# Designing a minibinder for ABC-three component system middle component 2

The site on ABC-three component system middle component 2, from Eubacteriales, poses a mixed chemical problem. Aromatic and aliphatic side chains on its helices and loops lie beside polar and charged ones, so a binder has to cover greasy surface while accommodating groups that normally face water. The binder here is a helical protein of 63 residues.

Target sequence: MTGLFNTTFELSLRAMLLLTVAERKDMTLDRIAAYDFIAIYGSYFGLTENNLHGENDYSFSEFASRRELLNEALKGLVLDGLVRATHRKAGFCYEITEDGRAFCNKQSTEYAKAYRTMVSRTNQKFGNNSEIDLLTIISKKAEEALRR

Starting binder sequence: MIEEILKYAKLLLKNNTKEGLLPAEALLDFLYSFYKKAGAPDMEKIEKIYKEAKKIFKKVFKQ

All structures and binding outcomes below are computed predictions, not measurements. Each trial alters the parent, meaning the best design so far, and is compared with it. Substitutions always refer to the binder.

## 1. Y8K

Y8K is predicted to destabilize the complex. In the parent, Tyr8 of binder helix 1 rests against the target's Leu4 and Phe5, whereas the lysine variant cannot be placed reliably. A flexible, charged side chain is probably a poor replacement for a ring on this hydrophobic loop.

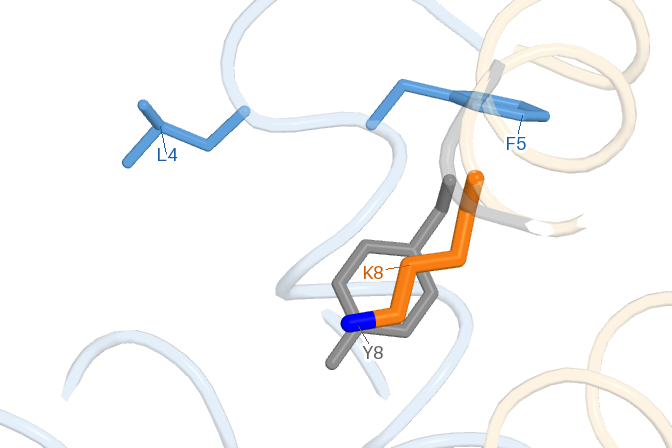
Y8K beside target Leu4 and Phe5, with the old side chain in gray, the new one in orange and target residues in blue. These views use one predicted model apiece and draw its polar contacts as dashes; the text goes by what most predictions agree on, which may be fewer bonds.

## 2. P23R

With P23R, predicted affinity rises. Pro23 in binder helix 2 touches the target's Phe5 and Tyr111. Arginine keeps the Tyr111 contact, reaches His53 and forms a salt bridge with Glu10, a likely source of the gain. The binder also shifts: its Tyr8 hydrogen-bonds to target Glu10 and its Glu19 meets His53, while its Leu27 leaves Leu4 and Phe5. P23R is carried forward.

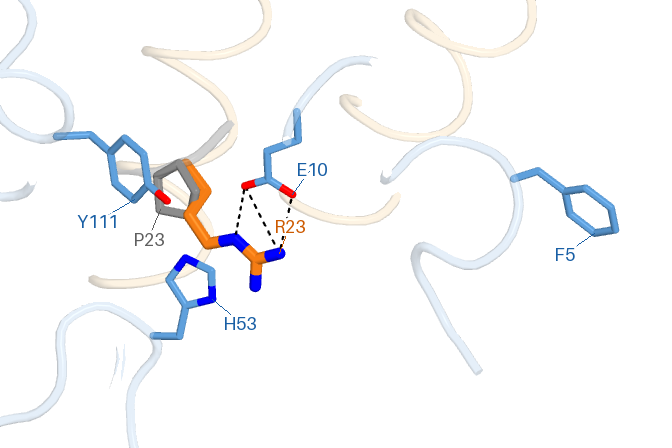
P23R with target Phe5, Glu10, His53 and Tyr111.

## 3. L31A

L31A, also in helix 2, is predicted to stabilize the complex. Leucine and alanine both touch the target's Phe9. Elsewhere, binder Leu22 gains contact with target Glu110, while binder Ile5 leaves Phe9 and Tyr8 loses its hydrogen bond. The smaller side chain may let the helix settle more comfortably, though the contacts do not establish this. Ala31 joins the parent.

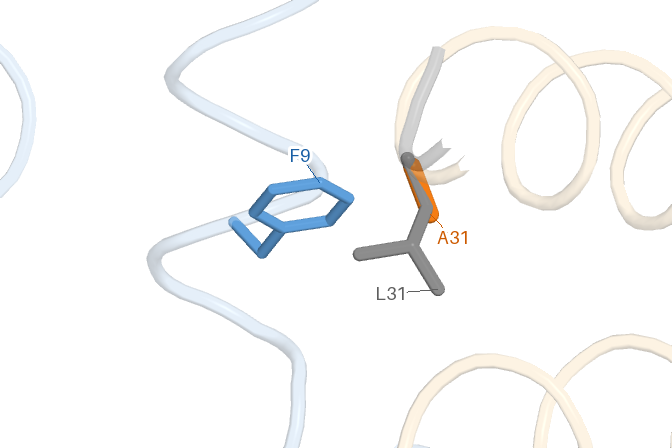
L31A next to target Phe9.

## 4. L27E

Predicted affinity falls sharply with L27E. The parent's Leu27, in helix 2, lies against the target's Glu10, and the variant has no dependable binding pose. Placing a carboxylate beside another, at the edge of a hydrophobic patch, probably incurs both repulsion and a cost for shedding water.

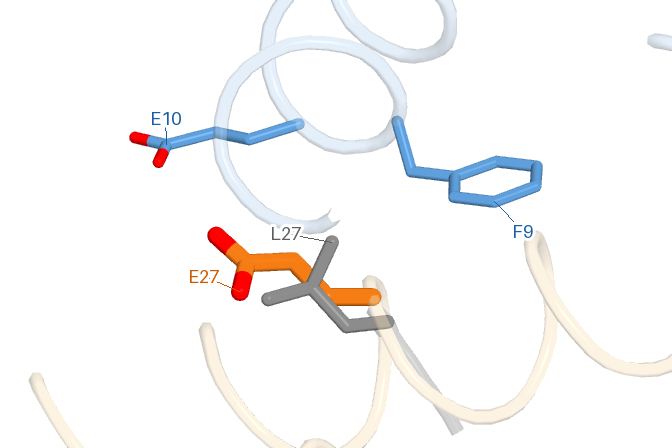
L27E with target Phe9 and Glu10.

## 5. F30Y + F34H + K37R

Together, F30Y + F34H + K37R are predicted to stabilize the complex. All three lie in helix 2. Tyr30 keeps the phenylalanine's contacts with target Phe9, Leu13, Met16 and Phe103 and adds a hydrogen bond to Ser12. His34 only grazes target Asp80 and Phe103, where Phe34 lay against Phe9, Leu82 and Phe103.

Arg37 retains the lysine's contact with target Phe103, reaches Leu82 and hydrogen-bonds to the backbone of Asp80. The new polar contacts could outweigh the lost packing, but no single substitution can be credited. All three are kept.

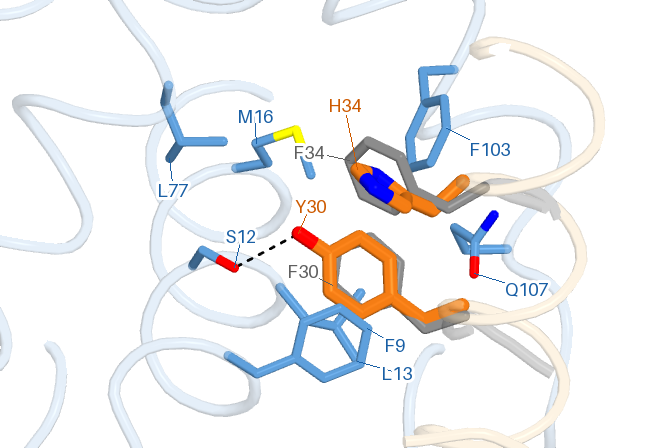
F30Y and F34H among target residues including Phe9, Ser12, Leu13, Met16 and Phe103.

## 6. A24V

A24V is predicted to destabilize the complex. Ala24 in binder helix 2 just brushes the target's Phe5, and valine makes fuller contact with both Leu4 and Phe5. That added contact does not account for the decline. Valine's branched shape may crowd the loop or suit the helix less well.

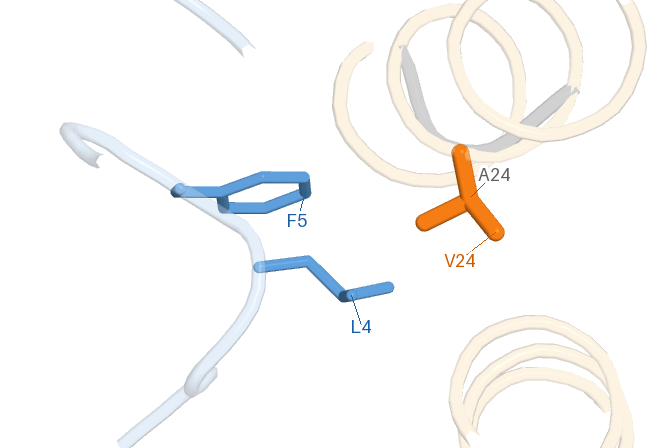
A24V facing target Leu4 and Phe5.

## 7. L27I

L27I lowers predicted affinity. In the current parent, Leu27 spans the target's Leu4, Phe5, Phe9 and Glu10. Isoleucine misses Phe9, and binder Tyr30 loses its hydrogen bond to target Ser12 while still touching it. Taken with L27E, this suggests that the position needs leucine's shape as well as its hydrophobicity.

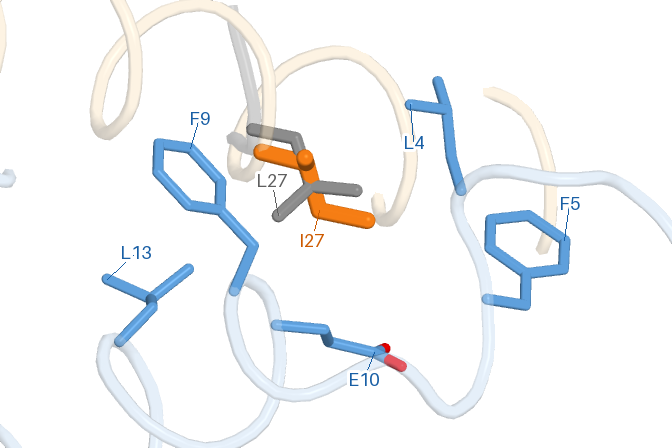
L27I with target Leu4, Phe5, Phe9, Glu10 and Leu13.

## 8. R23H

Predicted affinity falls with R23H. The parent's Arg23 pairs with target Glu10, hydrogen-bonds to His53 and touches Phe5 and Tyr111, despite the like charge of Arg14 nearby. Histidine still contacts Glu10, His53 and Tyr111, but loses the salt bridge, the hydrogen bond and Phe5. A shorter, mostly neutral side chain apparently cannot do arginine's job.

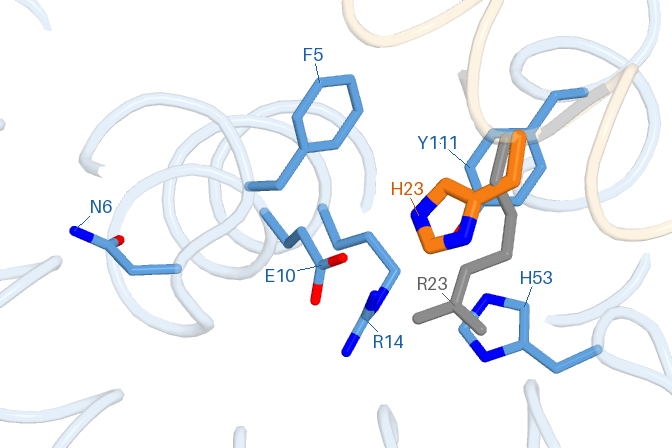
R23H amid target residues including Phe5, Glu10, Arg14, His53 and Tyr111.

## 9. E19S

E19S is predicted to destabilize the complex. From the binder loop preceding helix 2, Glu19 touches the target's His53 and Gly54, while serine reaches only His53. Reduced coverage of this target loop may be responsible, although the contact change is small.

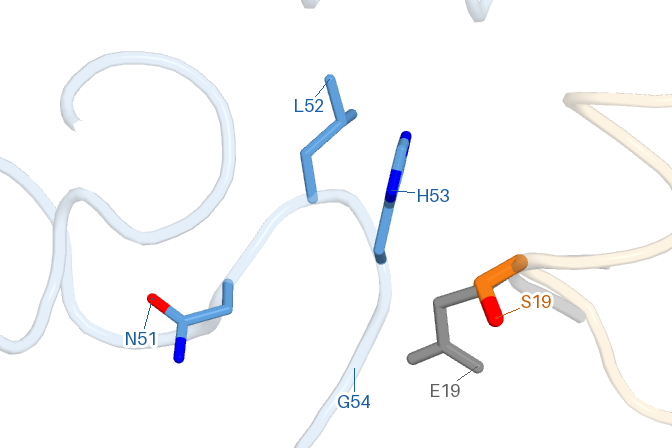
E19S near target Asn51, Leu52, His53 and Gly54.

## 10. R23I + Y30K + S33G

The combination R23I + Y30K + S33G makes predicted affinity fall steeply, and no trustworthy pose emerges. Ile23 cannot form arginine's salt bridge with target Glu10. Lys30 puts a charge where a ring lay among hydrophobic target residues. Gly33 lacks the serine side chain that sat by target Phe103 and Gln107, and may loosen helix 2. Any or all of these could contribute.

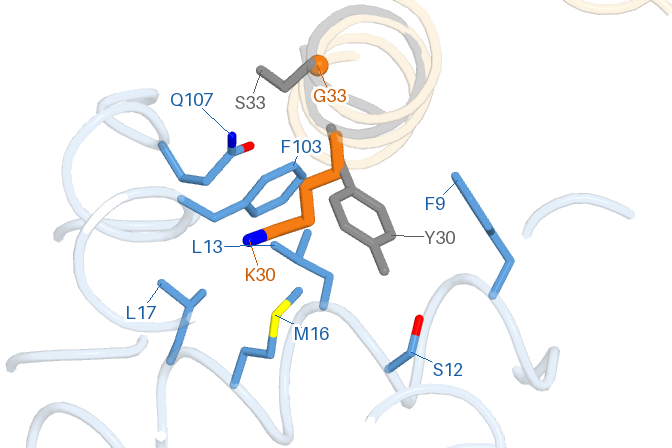
Y30K and S33G, with the variant laid onto the parent's pose, near target residues including Phe9, Leu13, Phe103 and Gln107.

## 11. Y30L

On its own, Y30L is predicted to destabilize the complex. Leucine keeps the tyrosine's contacts with target Phe9, Leu13 and Phe103, but loses Met16 and the hydrogen bond to Ser12. Binder His34 moves into fuller contact with Phe103. The pocket seems to favor a longer side chain, though the roles of ring and hydroxyl are not separated here.

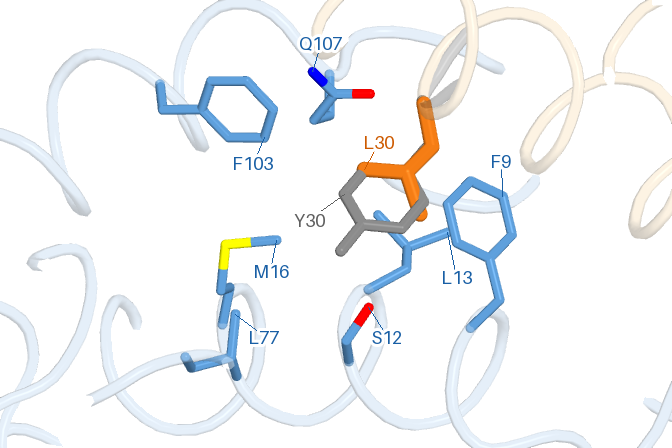
Y30L among target residues including Phe9, Ser12, Leu13, Met16 and Phe103.

## 12. R23E

R23E is predicted to destabilize the complex severely. Glutamate retains the hydrogen bond to target His53 and forms a salt bridge with Arg14, but now presents a like charge to Glu10, arginine's former partner. Binder Ile5 and Leu27 also leave target Leu4. Both charges find a partner here, so the result suggests that pairing with Glu10 matters more than pairing with Arg14.

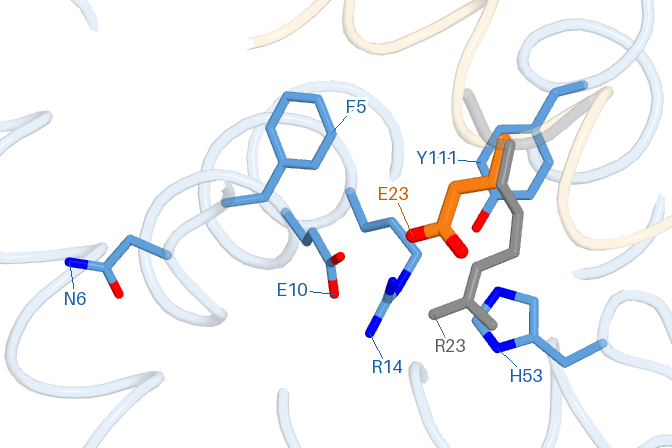
R23E amid target residues including Glu10, Arg14, His53 and Tyr111.

## 13. E19A + Y30M + H34I

With E19A + Y30M + H34I, predicted affinity falls. Ala19 touches target His53 but no longer Gly54, as serine did. Met30 occupies much of the tyrosine's pocket and makes a backbone hydrogen bond with target Gln107, but gives up Met16 and the hydrogen bond to Ser12. Ile34 sits against target Phe9 and Phe103, a firmer contact than histidine made. The losses resemble those of E19S and Y30L, though the individual effects remain unknown.

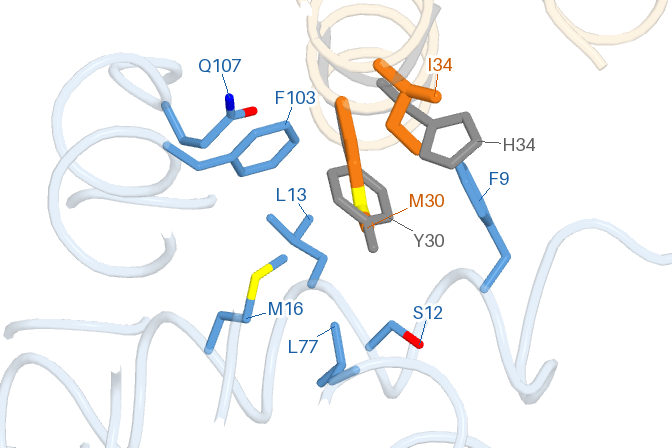
Y30M and H34I with target residues including Phe9, Ser12, Met16, Phe103 and Gln107.

## 14. I5A + N15E + Y30F

I5A + N15E + Y30F together lower predicted affinity. In helix 1, Ala5 touches target Phe9 instead of isoleucine's partner Leu4, and Glu15 skims Phe5 where asparagine had no lasting contact. Phe30 fills the same pocket as tyrosine but has no hydroxyl for target Ser12. Binder Arg23 also loses its hydrogen bond to target His53. With several changes at once, the decline cannot be pinned on the missing hydroxyl.

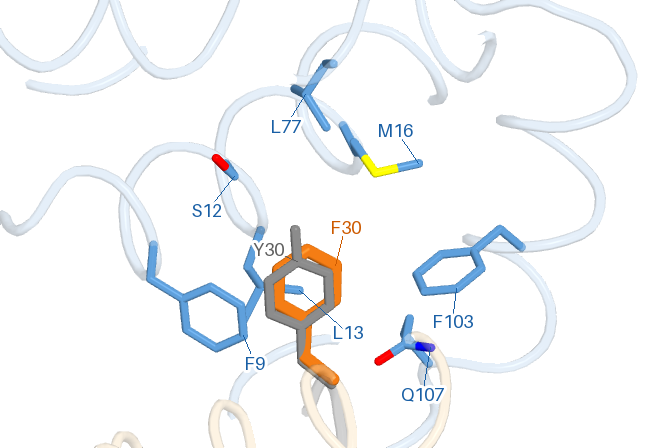
Y30F among target residues including Phe9, Ser12, Leu13, Met16 and Phe103.

## 15. L22M

L22M leaves predicted affinity essentially unchanged. Leu22 in binder helix 2 lies at the fringe of the target's Glu110 and Tyr111, and methionine engages both more fully. Extra contact at this edge seems to be worth little, and the parent keeps leucine.

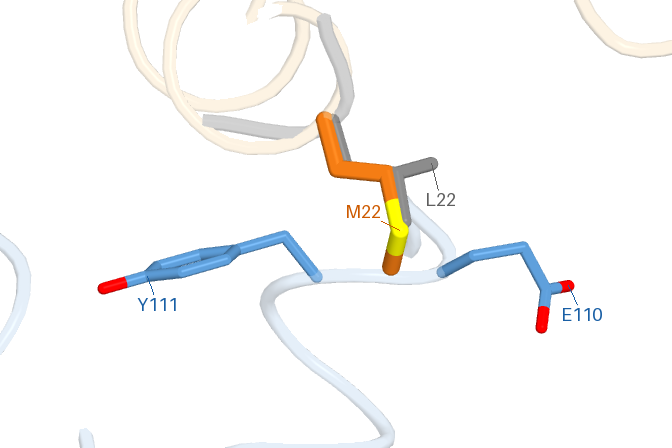
L22M beside target Glu110 and Tyr111.

## 16. F61K

F61K is predicted to stabilize the complex. Phe61, in binder helix 3, has no persistent contact with the target, whereas lysine forms a salt bridge with Glu110. This charge pairing probably explains the gain, which comes even though binder Glu19 loses contact with target Gly54. Lys61 is carried forward.

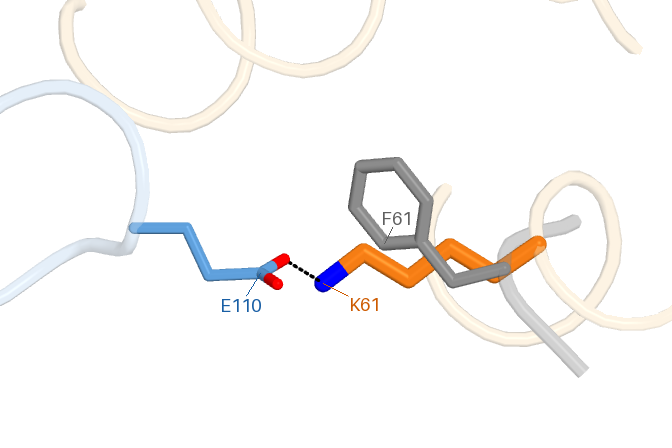
F61K with target Glu110.

## 17. I5V

Predicted affinity falls with I5V. Ile5 in binder helix 1 touches the target's Leu4, but the shorter valine makes no consistent contact. Binder Met1, Tyr8 and Leu27 also lose their contacts with target Phe9, Thr2 and Leu4, respectively. Isoleucine's extra reach may help seat the binder against the target's N-terminal region.

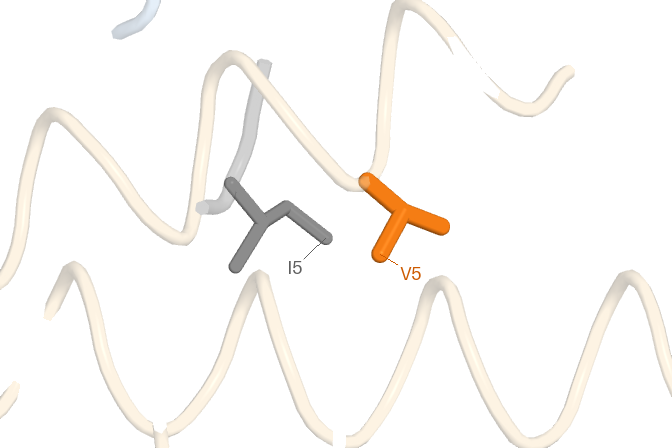
I5V, with the parent laid onto the variant's pose and no target residue close enough to draw.

## What the predictions favor

The best design is the one from trial 16, combining P23R, F30Y, L31A, F34H, K37R and F61K. Its predicted affinity is far higher than that of the starting binder, and its interface is modelled with confidence.

Final binder sequence: MIEEILKYAKLLLKNNTKEGLLRAEALLDYAYSHYKRAGAPDMEKIEKIYKEAKKIFKKVKKQ

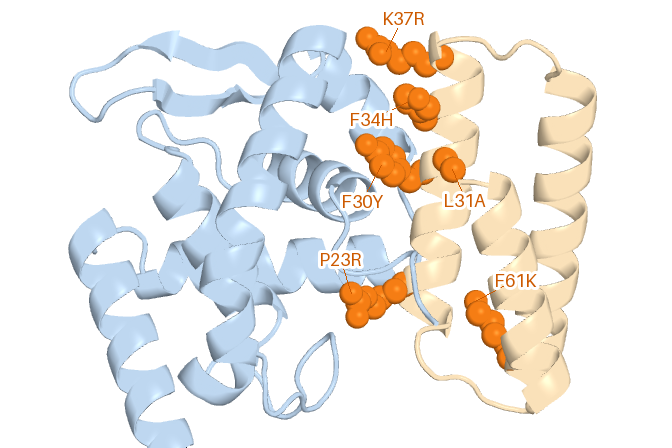
The whole final complex, with the target in pale blue, the binder in pale orange and side chains that differ from the start as orange spheres.

Binder helix 2 carries most of the interface. The predictions favor leucine at 27 against target Leu4, Phe5 and Phe9, with small alanines nearby at 24 and 31. At 30 they favor tyrosine, filling the pocket formed by target Phe9, Ser12, Leu13, Met16 and Phe103, although its hydrogen bond to Ser12 is absent from the final model. From helix 1, Ile5 and Tyr8 cover the target's hydrophobic N-terminal loop.

Around this core, positive side chains are favored opposite the target's glutamates: Arg23 for Glu10 and Lys61 for Glu110. Glutamate is preferred to serine at binder position 19. Binder Ser33 and Arg37 hydrogen-bond to target Gln107 and the Asp80 backbone, though neither was tested alone.

The changes to avoid are acidic residues at binder positions 23 and 27, lysine at 8, shorter side chains at 5, 23 and 30, and β-branched ones at 24 and 27. Added hydrophobic contact is not enough by itself, since predicted affinity here appears to depend on fitting both the shape and the charge of the site.